# A minibinder for a Terriglobus blue-light sensor

The target, a blue-light sensor using FAD from Terriglobus, or possibly one domain of it: MEYRLIYCSRNRIEGSEQQIAEEIEKILISSRRNNEQHNITGALLFNGLAFAQVLEGPRAAVEAIYATICEDNRNSHNVLLETGDIAKRDFARWSMAYSGPDSNGHLYEHLKLADVETDGAGVAKRVLDLLKSVVHAHV

The starting binder, 69 residues long: SEEERAAAELLFEILVFLIIQALKQGDKEEARELRRLIGQQAKTDPYFREAYERFARNNPPKFKEIFLQ

Here is the predicted structure of the unmutated complex.
Amino acid sequence: MEYRLIYCSRNRIEGSEQQIAEEIEKILISSRRNNEQHNITGALLFNGLAFAQVLEGPRAAVEAIYATICEDNRNSHNVLLETGDIAKRDFARWSMAYSGPDSNGHLYEHLKLADVETDGAGVAKRVLDLLKSVVHAHV
Amino acid sequence: SEEERAAAELLFEILVFLIIQALKQGDKEEARELRRLIGQQAKTDPYFREAYERFARNNPPKFKEIFLQ
């Protein structure tokens, strides 16, 4: 049984676009290395103002990484959107897939119409769907 | 493009959710800063502005609760 955790948080990286991109690259390098060592897979969304992330793997490892993320000063106000057991990983081939402000993702057909999602499960589904579409486009 | 629209809509949803959580925790300063960031983003991203305006139009009580308190 695999465990999944989805969270969002406020971006706290400051600086020029180049400085922010450099800090994101550092995050990706270190998280990919750590995730490979701990059997964690997932995807990271960064849109300039906020982070959202999906983590998959052994529950203890996923919870430990999330605790580290909550202490990282490059983000703040971390909020869990969803946690739970999953039968199968969605990002098994990716120690950390990435979708940035200039995403090359494929067409995302879900058009949000009337209601902004105000609960964690709804936002989690939207995050998951977007990141799955990005990973699918890069296969 | 539809990808840009979807991304802007999701950004708006995430920021609204973060405001709601900040207000639940009594963090009024974070809520104010998030509102300011939303205002700035709406000036420069027409898809984000569409999401903001649609929320205000379709959900007046929630809009008032989240943005005007």

The site spans the target's strands around Cys8, Arg10 and Val79, its helix from Val123 to Val134, and nearby loops, including Leu113 to Thr118. The binder lays its first helix across this surface, while its second reaches the target's Arg10 and Arg12.

All structures and outcomes here are computed predictions, and real binding may differ. Each mutant is made from and compared with the reference, the best design so far. Substitutions are always in the binder.

## Serine in place of Ala6, isoleucine in place of Leu18

I'd call this pair a heavy loser for predicted binding. Leu18, in the first helix, rests on the target's Cys8, Ser9 and Arg10. Isoleucine no longer reaches Cys8, and the binder's Phe17 also slips off it. Position 6 has no steady contact either way. Isoleucine branches nearer the backbone and may fit the strand poorly, though serine could also weaken the helix.

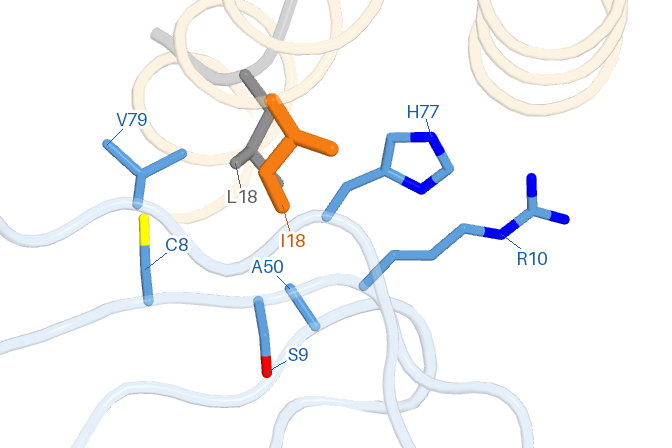
Isoleucine (orange) in place of Leu18 (gray), with target residues including Cys8, Ser9 and Arg10 in blue. Here and below, any dashes link polar atoms that lie close in one sampled model; only those that persist from model to model count as bonds in the text.

## Aspartate in place of Glu3 and Glu30, leucine in place of Phe17, asparagine in place of Gln21

Modelled with the target, this mutant seems a much weaker binder. Phe17 spreads over the target's Cys8, Val79, Leu81, Asp119, Gly120 and Val123, while leucine keeps only Val123. Asp3 largely withdraws from the target's His106 and Leu107. Asn21 and Asp30 retain the main contacts of the longer residues. The cost cannot be assigned to any one substitution.

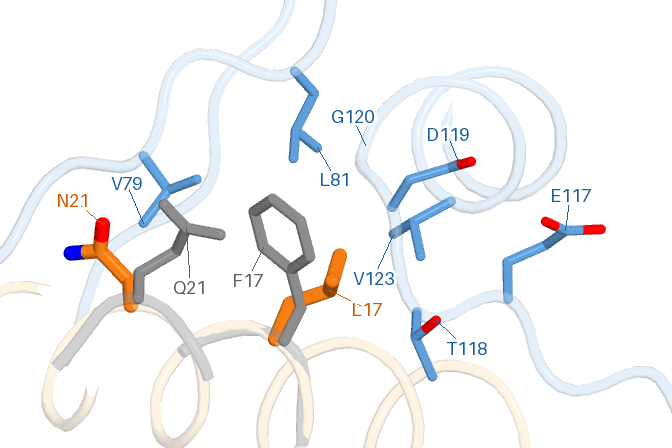
Leucine in place of Phe17 and asparagine in place of Gln21, near the target's Val79, Leu81 and Val123.

## Arginine in place of Glu9 and Glu33, isoleucine in place of Leu10, glutamine in place of Glu30

As a result of these substitutions, predicted affinity falls sharply, and the binder has no reliable placement. In the reference, Glu30 and Glu33 form salt bridges with the target's Arg10, and Glu30 also with Arg12. Neutralizing one and reversing the other plausibly turns attraction into repulsion. Leu10's fit against the target's Leu45, Val127 and Leu130 may suffer too.

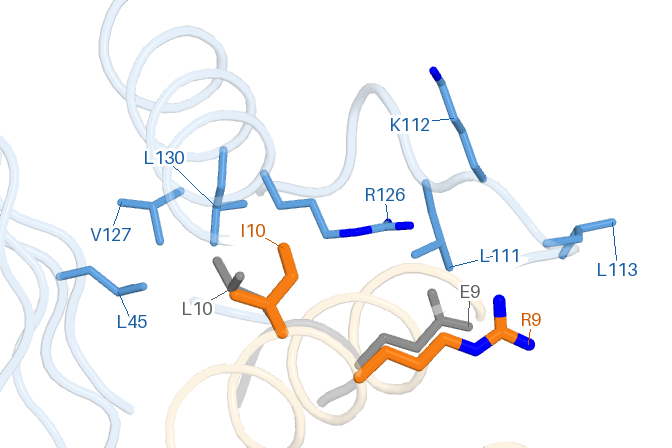
Isoleucine in place of Leu10 and arginine in place of Glu9, near the target's Leu45, Arg126 and Leu130.

## Phenylalanine in place of Glu13, tyrosine in place of Arg54, leucine in place of Phe55, lysine in place of Asn58

The short version: likely much worse binding. Phe13 and Tyr54 both settle against the target's Leu113, but Glu13's salt bridge to the target's Arg126 is gone. The target's Val116 also loses the binder's Phe12 and Phe55. The new hydrophobic contacts apparently do not repay these losses.

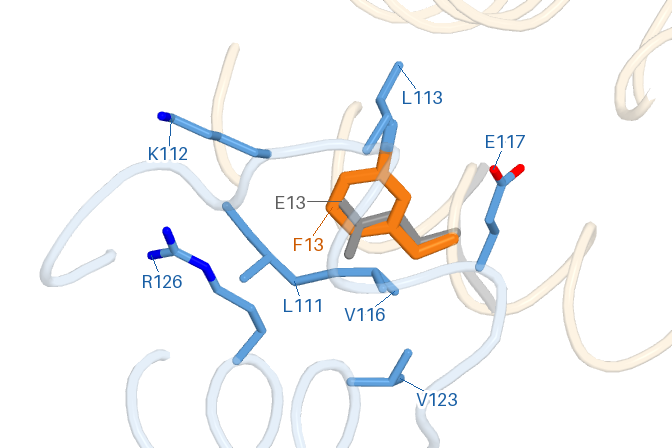
Phenylalanine in place of Glu13, near the target's Leu113, Val116 and Arg126.

## Glutamine in place of Glu2, isoleucine in place of Leu10, lysine in place of Leu15, valine in place of Leu18

Predicted affinity for the target: greatly worsened, with no dependable binding position. The replaced leucines line the first helix, meeting the target's helix, Leu49 and the Cys8 strand, respectively. Lysine brings charge to a hydrophobic contact, while isoleucine and valine suit a helix less well than leucine. Any of these could contribute.

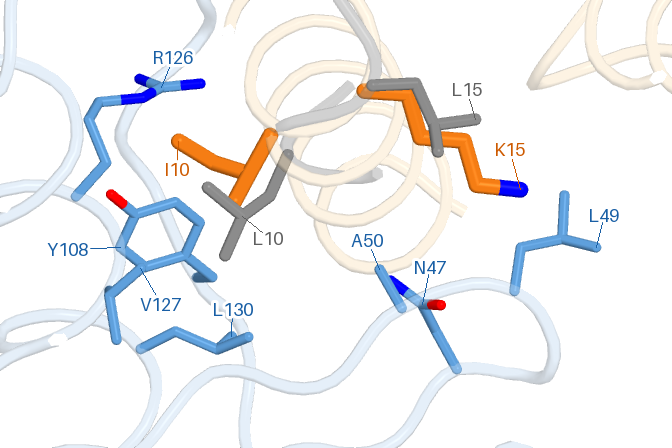
Isoleucine in place of Leu10 and lysine in place of Leu15, overlaid on the reference's pose near the target's Leu49, Val127 and Leu130.

## Aspartate in place of Glu9, valine in place of Ile14, phenylalanine in place of Gln21, tryptophan in place of Arg54

I'd call this set a big loser for predicted binding, and its position on the target is uncertain. In the reference, Ile14 meets the target's Cys8 and Gln21 meets Val79, while Glu9 and Arg54 make little or no contact. Valine might leave a gap, or phenylalanine crowd the strand, but no trustworthy complex shows which.

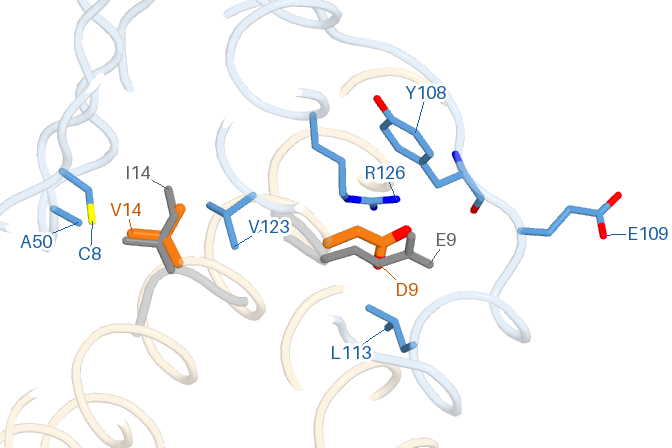
Valine in place of Ile14 and aspartate in place of Glu9, near the target's Cys8, Val123 and Arg126.

## Alanine in place of Glu2, tyrosine in place of Gln21

In the modelled complex, this mutant seems a weaker binder. Ala2 gives up a faint contact with the target's Leu107, and Tyr21 sits against Val79 as glutamine does. The ring finds no new partner, but these small differences do not explain the decline.

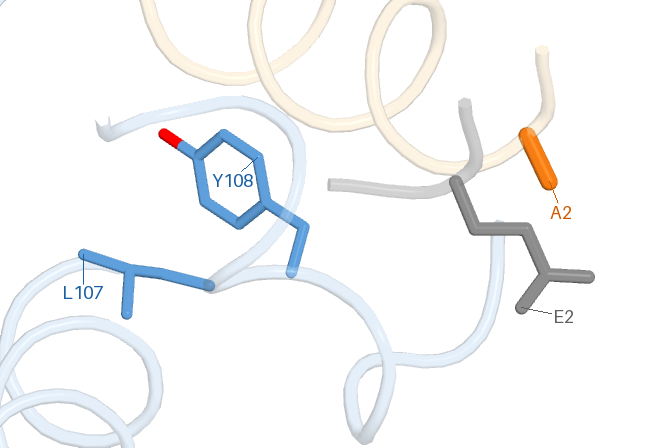
Alanine in place of Glu2, near the target's Leu107 and Tyr108.

## Isoleucine in place of Leu10, proline in place of Phe12, asparagine in place of Glu13, leucine in place of Ile20

With these substitutions, expected affinity decreases steeply, and no convincing complex forms. Proline lacks the backbone NH needed in mid-helix and probably distorts the main binding helix. The mutant also removes Phe12's ring from the target's Val116 and the charge that pairs Glu13 with the target's Arg126.

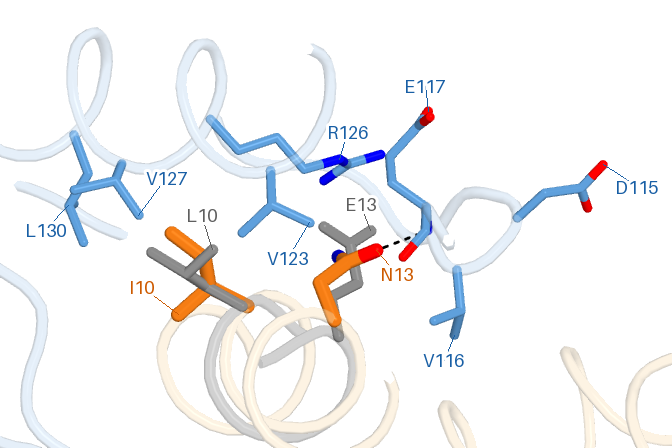
Asparagine in place of Glu13 and isoleucine in place of Leu10, near the target's Val116, Arg126 and Leu130.

## Leucine in place of Asn59

The short version for Leu59: likely far worse binding, with no reliable docking. Asn59 lies in a binder loop and only grazes the target's Asp115, so its contacts do not account for the drop. Asparagine often stabilizes turns and helix ends, and it may be shaping the binder here.

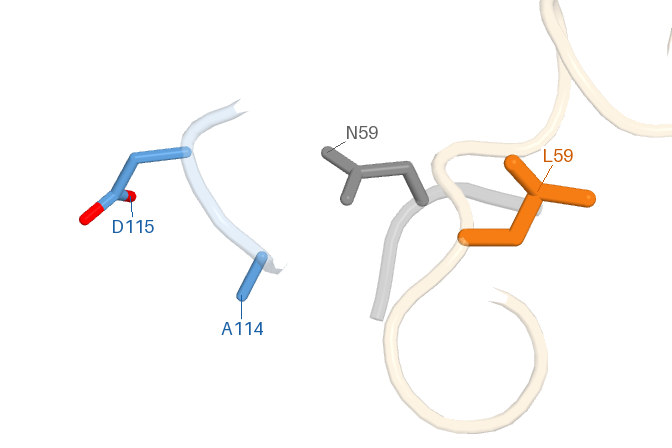
Leucine in place of Asn59, near the target's Ala114 and Asp115.

## Leucine in place of Glu2, glutamine in place of Ala7, valine in place of Phe17, serine in place of Arg54

Predicted affinity for the target: improved, so this mutant becomes the reference. Leu2 reaches the target's Leu113, as does the binder's Arg5. Gln7 brushes the target's Leu130, and Ser54 stays clear of the interface. Val17 keeps only Val79 and Val123 of phenylalanine's partners, so the large ring is dispensable in this combination. Added packing at the start of the helix may help, but no substitution is tested alone.

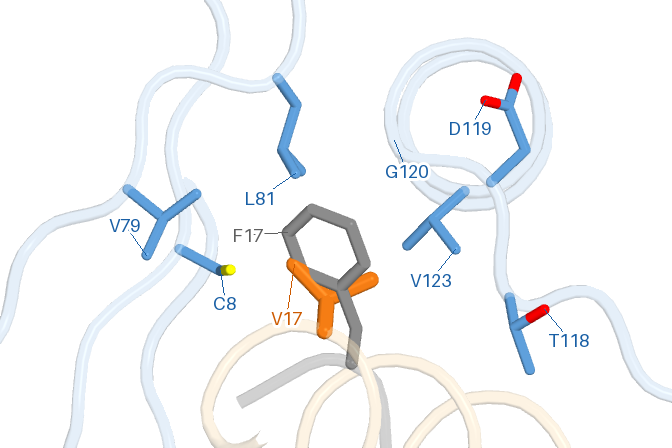
Valine in place of Phe17, near the target's Val79, Leu81 and Val123.

## Valine in place of Ala6, serine in place of Ile14

I'd call this pair a major loser for predicted binding. Val6 gains the target's Leu111, but Ser14 only skims Cys8, where isoleucine sits firmly. The binder's Leu10 and Leu18 also lose the target's Leu130 and Val79, respectively. A small polar residue probably leaves the middle of this hydrophobic face underfilled.

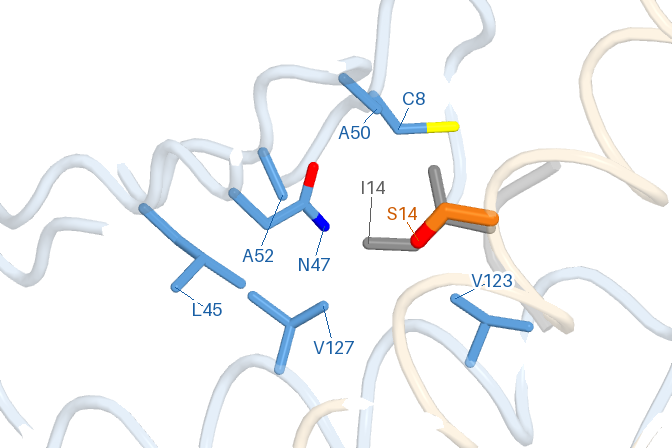
Serine in place of Ile14, near the target's Cys8, Ala50 and Val123.

## Serine in place of Glu9, methionine in place of Leu10, lysine in place of Ile14, tryptophan in place of Phe55

When modelled, this mutant seems a far weaker binder and finds no settled position. Lys14 would put a charge in the hydrophobic spot by the target's Cys8, a plausible cause. Met10 and Trp55 also reshape side chains that rest on the target's helix and Val116 loop, respectively.

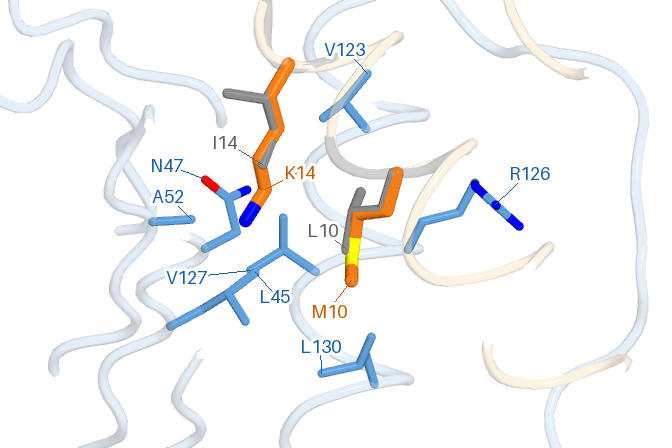
Lysine in place of Ile14 and methionine in place of Leu10, overlaid on the reference's pose near the target's Val123, Val127 and Leu130.

## Arginine in place of Glu13, serine in place of Leu18

As a result of this pair, computed affinity drops a long way. Arg13 still hydrogen-bonds to the backbone of the target's Glu117, but it sets a positive charge beside Arg126 where a salt bridge was. Ser18 loses the target's Ser9 and Arg10 and scarcely reaches Cys8 and Val79. Repulsion and lost packing probably both matter.

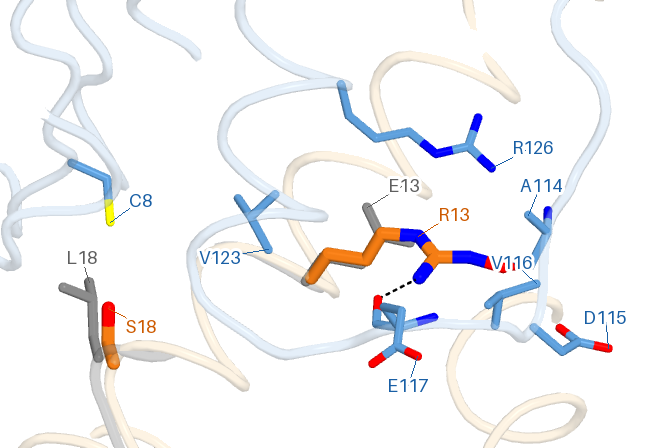
Arginine in place of Glu13 and serine in place of Leu18, near the target's Cys8, Glu117 and Arg126.

## Lysine in place of Ala56

The short version for Lys56: likely better binding, and it is carried into the reference. Neither residue makes steady target contact from this third-helix position. Elsewhere, the binder's Ile20 and Asn58 gain the target's Thr118 and Ala114, respectively, while Phe55 leaves Val116. The benefit looks indirect, and the contacts do not establish its cause.

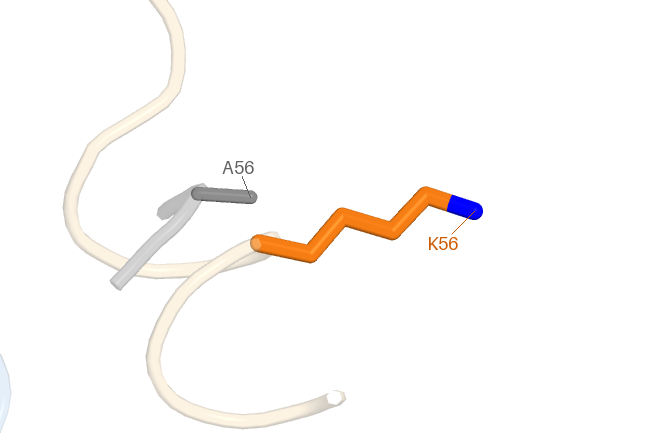
Lysine in place of Ala56, with no target residue close enough to show.

## Methionine in place of Leu37

Predicted affinity for the target: about maintained, so the reference keeps Leu37. From the second helix, methionine lies against the target's Arg10 and Leu49, which leucine only brushes. The longer, more flexible side chain makes closer contact without an evident gain.

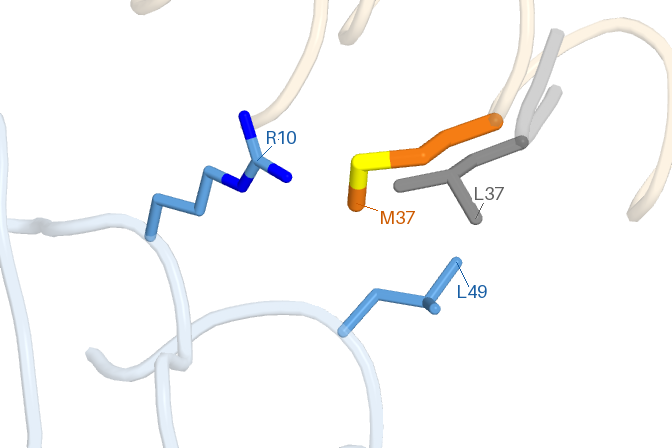
Methionine in place of Leu37, near the target's Arg10 and Leu49.

## Glutamine in place of Glu13 and Asn59

I'd call this pair a loser for predicted binding. Gln13 hydrogen-bonds to the target's Arg126 and Glu117 backbone but cannot form glutamate's salt bridge. Gln59 adds a hydrogen bond to the target's Val116 backbone. The lost charge may outweigh these bonds, although replacing Asn59 could be costly itself, as it is with leucine.

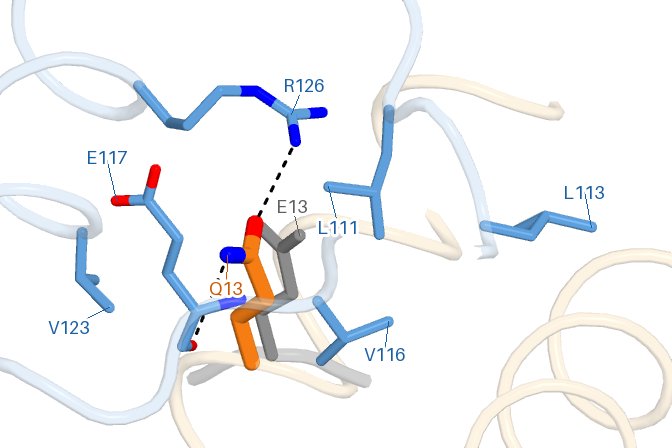
Glutamine in place of Glu13, near the target's Val116, Glu117 and Arg126.

## Tyrosine in place of Phe55

The Tyr55 mutant, modelled with the target, seems a weaker binder. In this reference, Phe55 just grazes the target's Leu113. Tyrosine grazes Val116 instead, and the binder's Ile20 loses the target's Thr118. The added hydroxyl finds no target partner and may disturb local packing, but the contacts give no clear explanation.

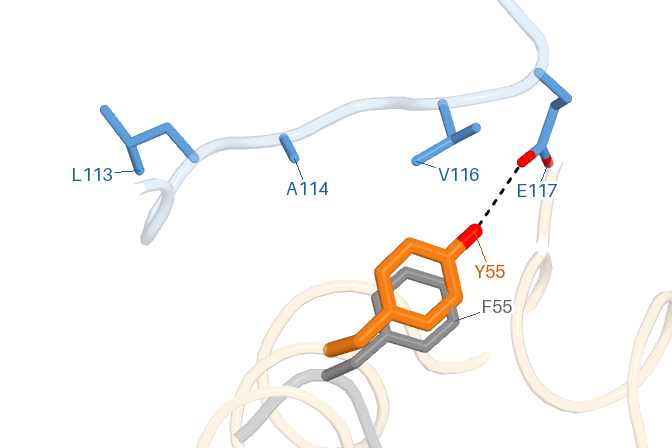
Tyrosine in place of Phe55, near the target's Leu113 and Val116.

## Phenylalanine in place of Glu3, glutamate in place of Arg36

As a result of this pair, predicted affinity increases, and both substitutions enter the reference. Glu3 rests on the target's His106, whereas Phe3 lies across Asn104, Gly105, Leu130 and Val134. The binder's Leu10 also regains the target's Leu45. Covering more of the target's hydrophobic helix is the likelier source of the gain, although Glu36, with no steady contact, may help indirectly.

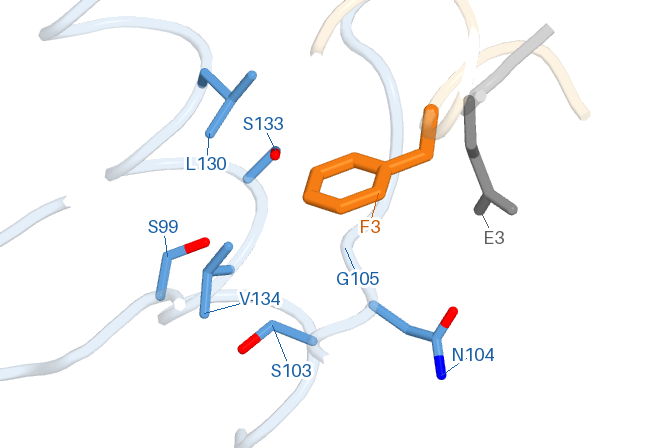
Phenylalanine in place of Glu3, near the target's Asn104, Gly105, Leu130 and Val134.

## What the predictions favor at this site

The best design overall carries Leu2, Phe3, Gln7, Val17, Glu36, Ser54 and Lys56. It has a confidently modelled interface and is predicted to bind far better than the starting binder.

Its sequence: SLFERAQAELLFEILVVLIIQALKQGDKEEARELRELIGQQAKTDPYFREAYESFKRNNPPKFKEIFLQ

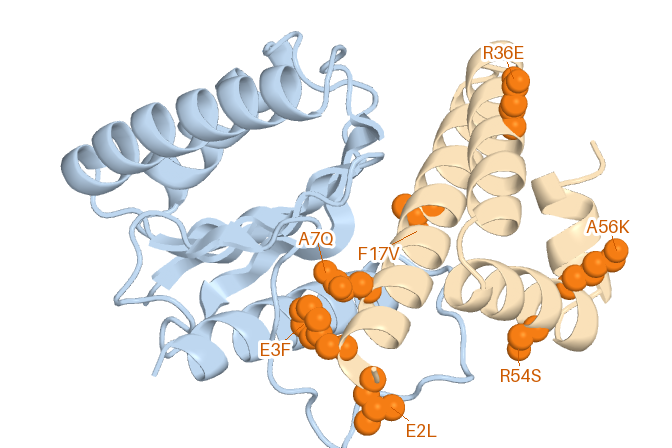
The final complex, with the target pale blue, the binder pale orange and the side chains that differ from the start as orange spheres.

The predictions favor a hydrophobic face along the binder's first helix: Leu10 against the target's Leu45, Val127 and Leu130, Ile14 against Cys8, and Leu18 along the strand from Cys8 to Arg10. Every mutant altering these positions fares much worse, though always with other substitutions present. The binder's Leu11 and Leu15 cover the target's Leu49. Valine can suffice at position 17, and Leu2 and Phe3 appear to extend the face usefully.

Around that face, the models favor acids opposite the target's arginines: Glu13 at Arg126, joined by Glu9 in the final design, and Glu30 and Glu33 at Arg10, with Glu30 also reaching Arg12. They also favor keeping the binder's Asn59 and Phe55, each of which gives weaker predicted binding when replaced alone.

They argue against small polar or charged residues at positions 14 and 18, positive charge facing the target's arginines, proline within the first helix, and aromatic residues at position 21, which find no new partner where a complex can be modelled.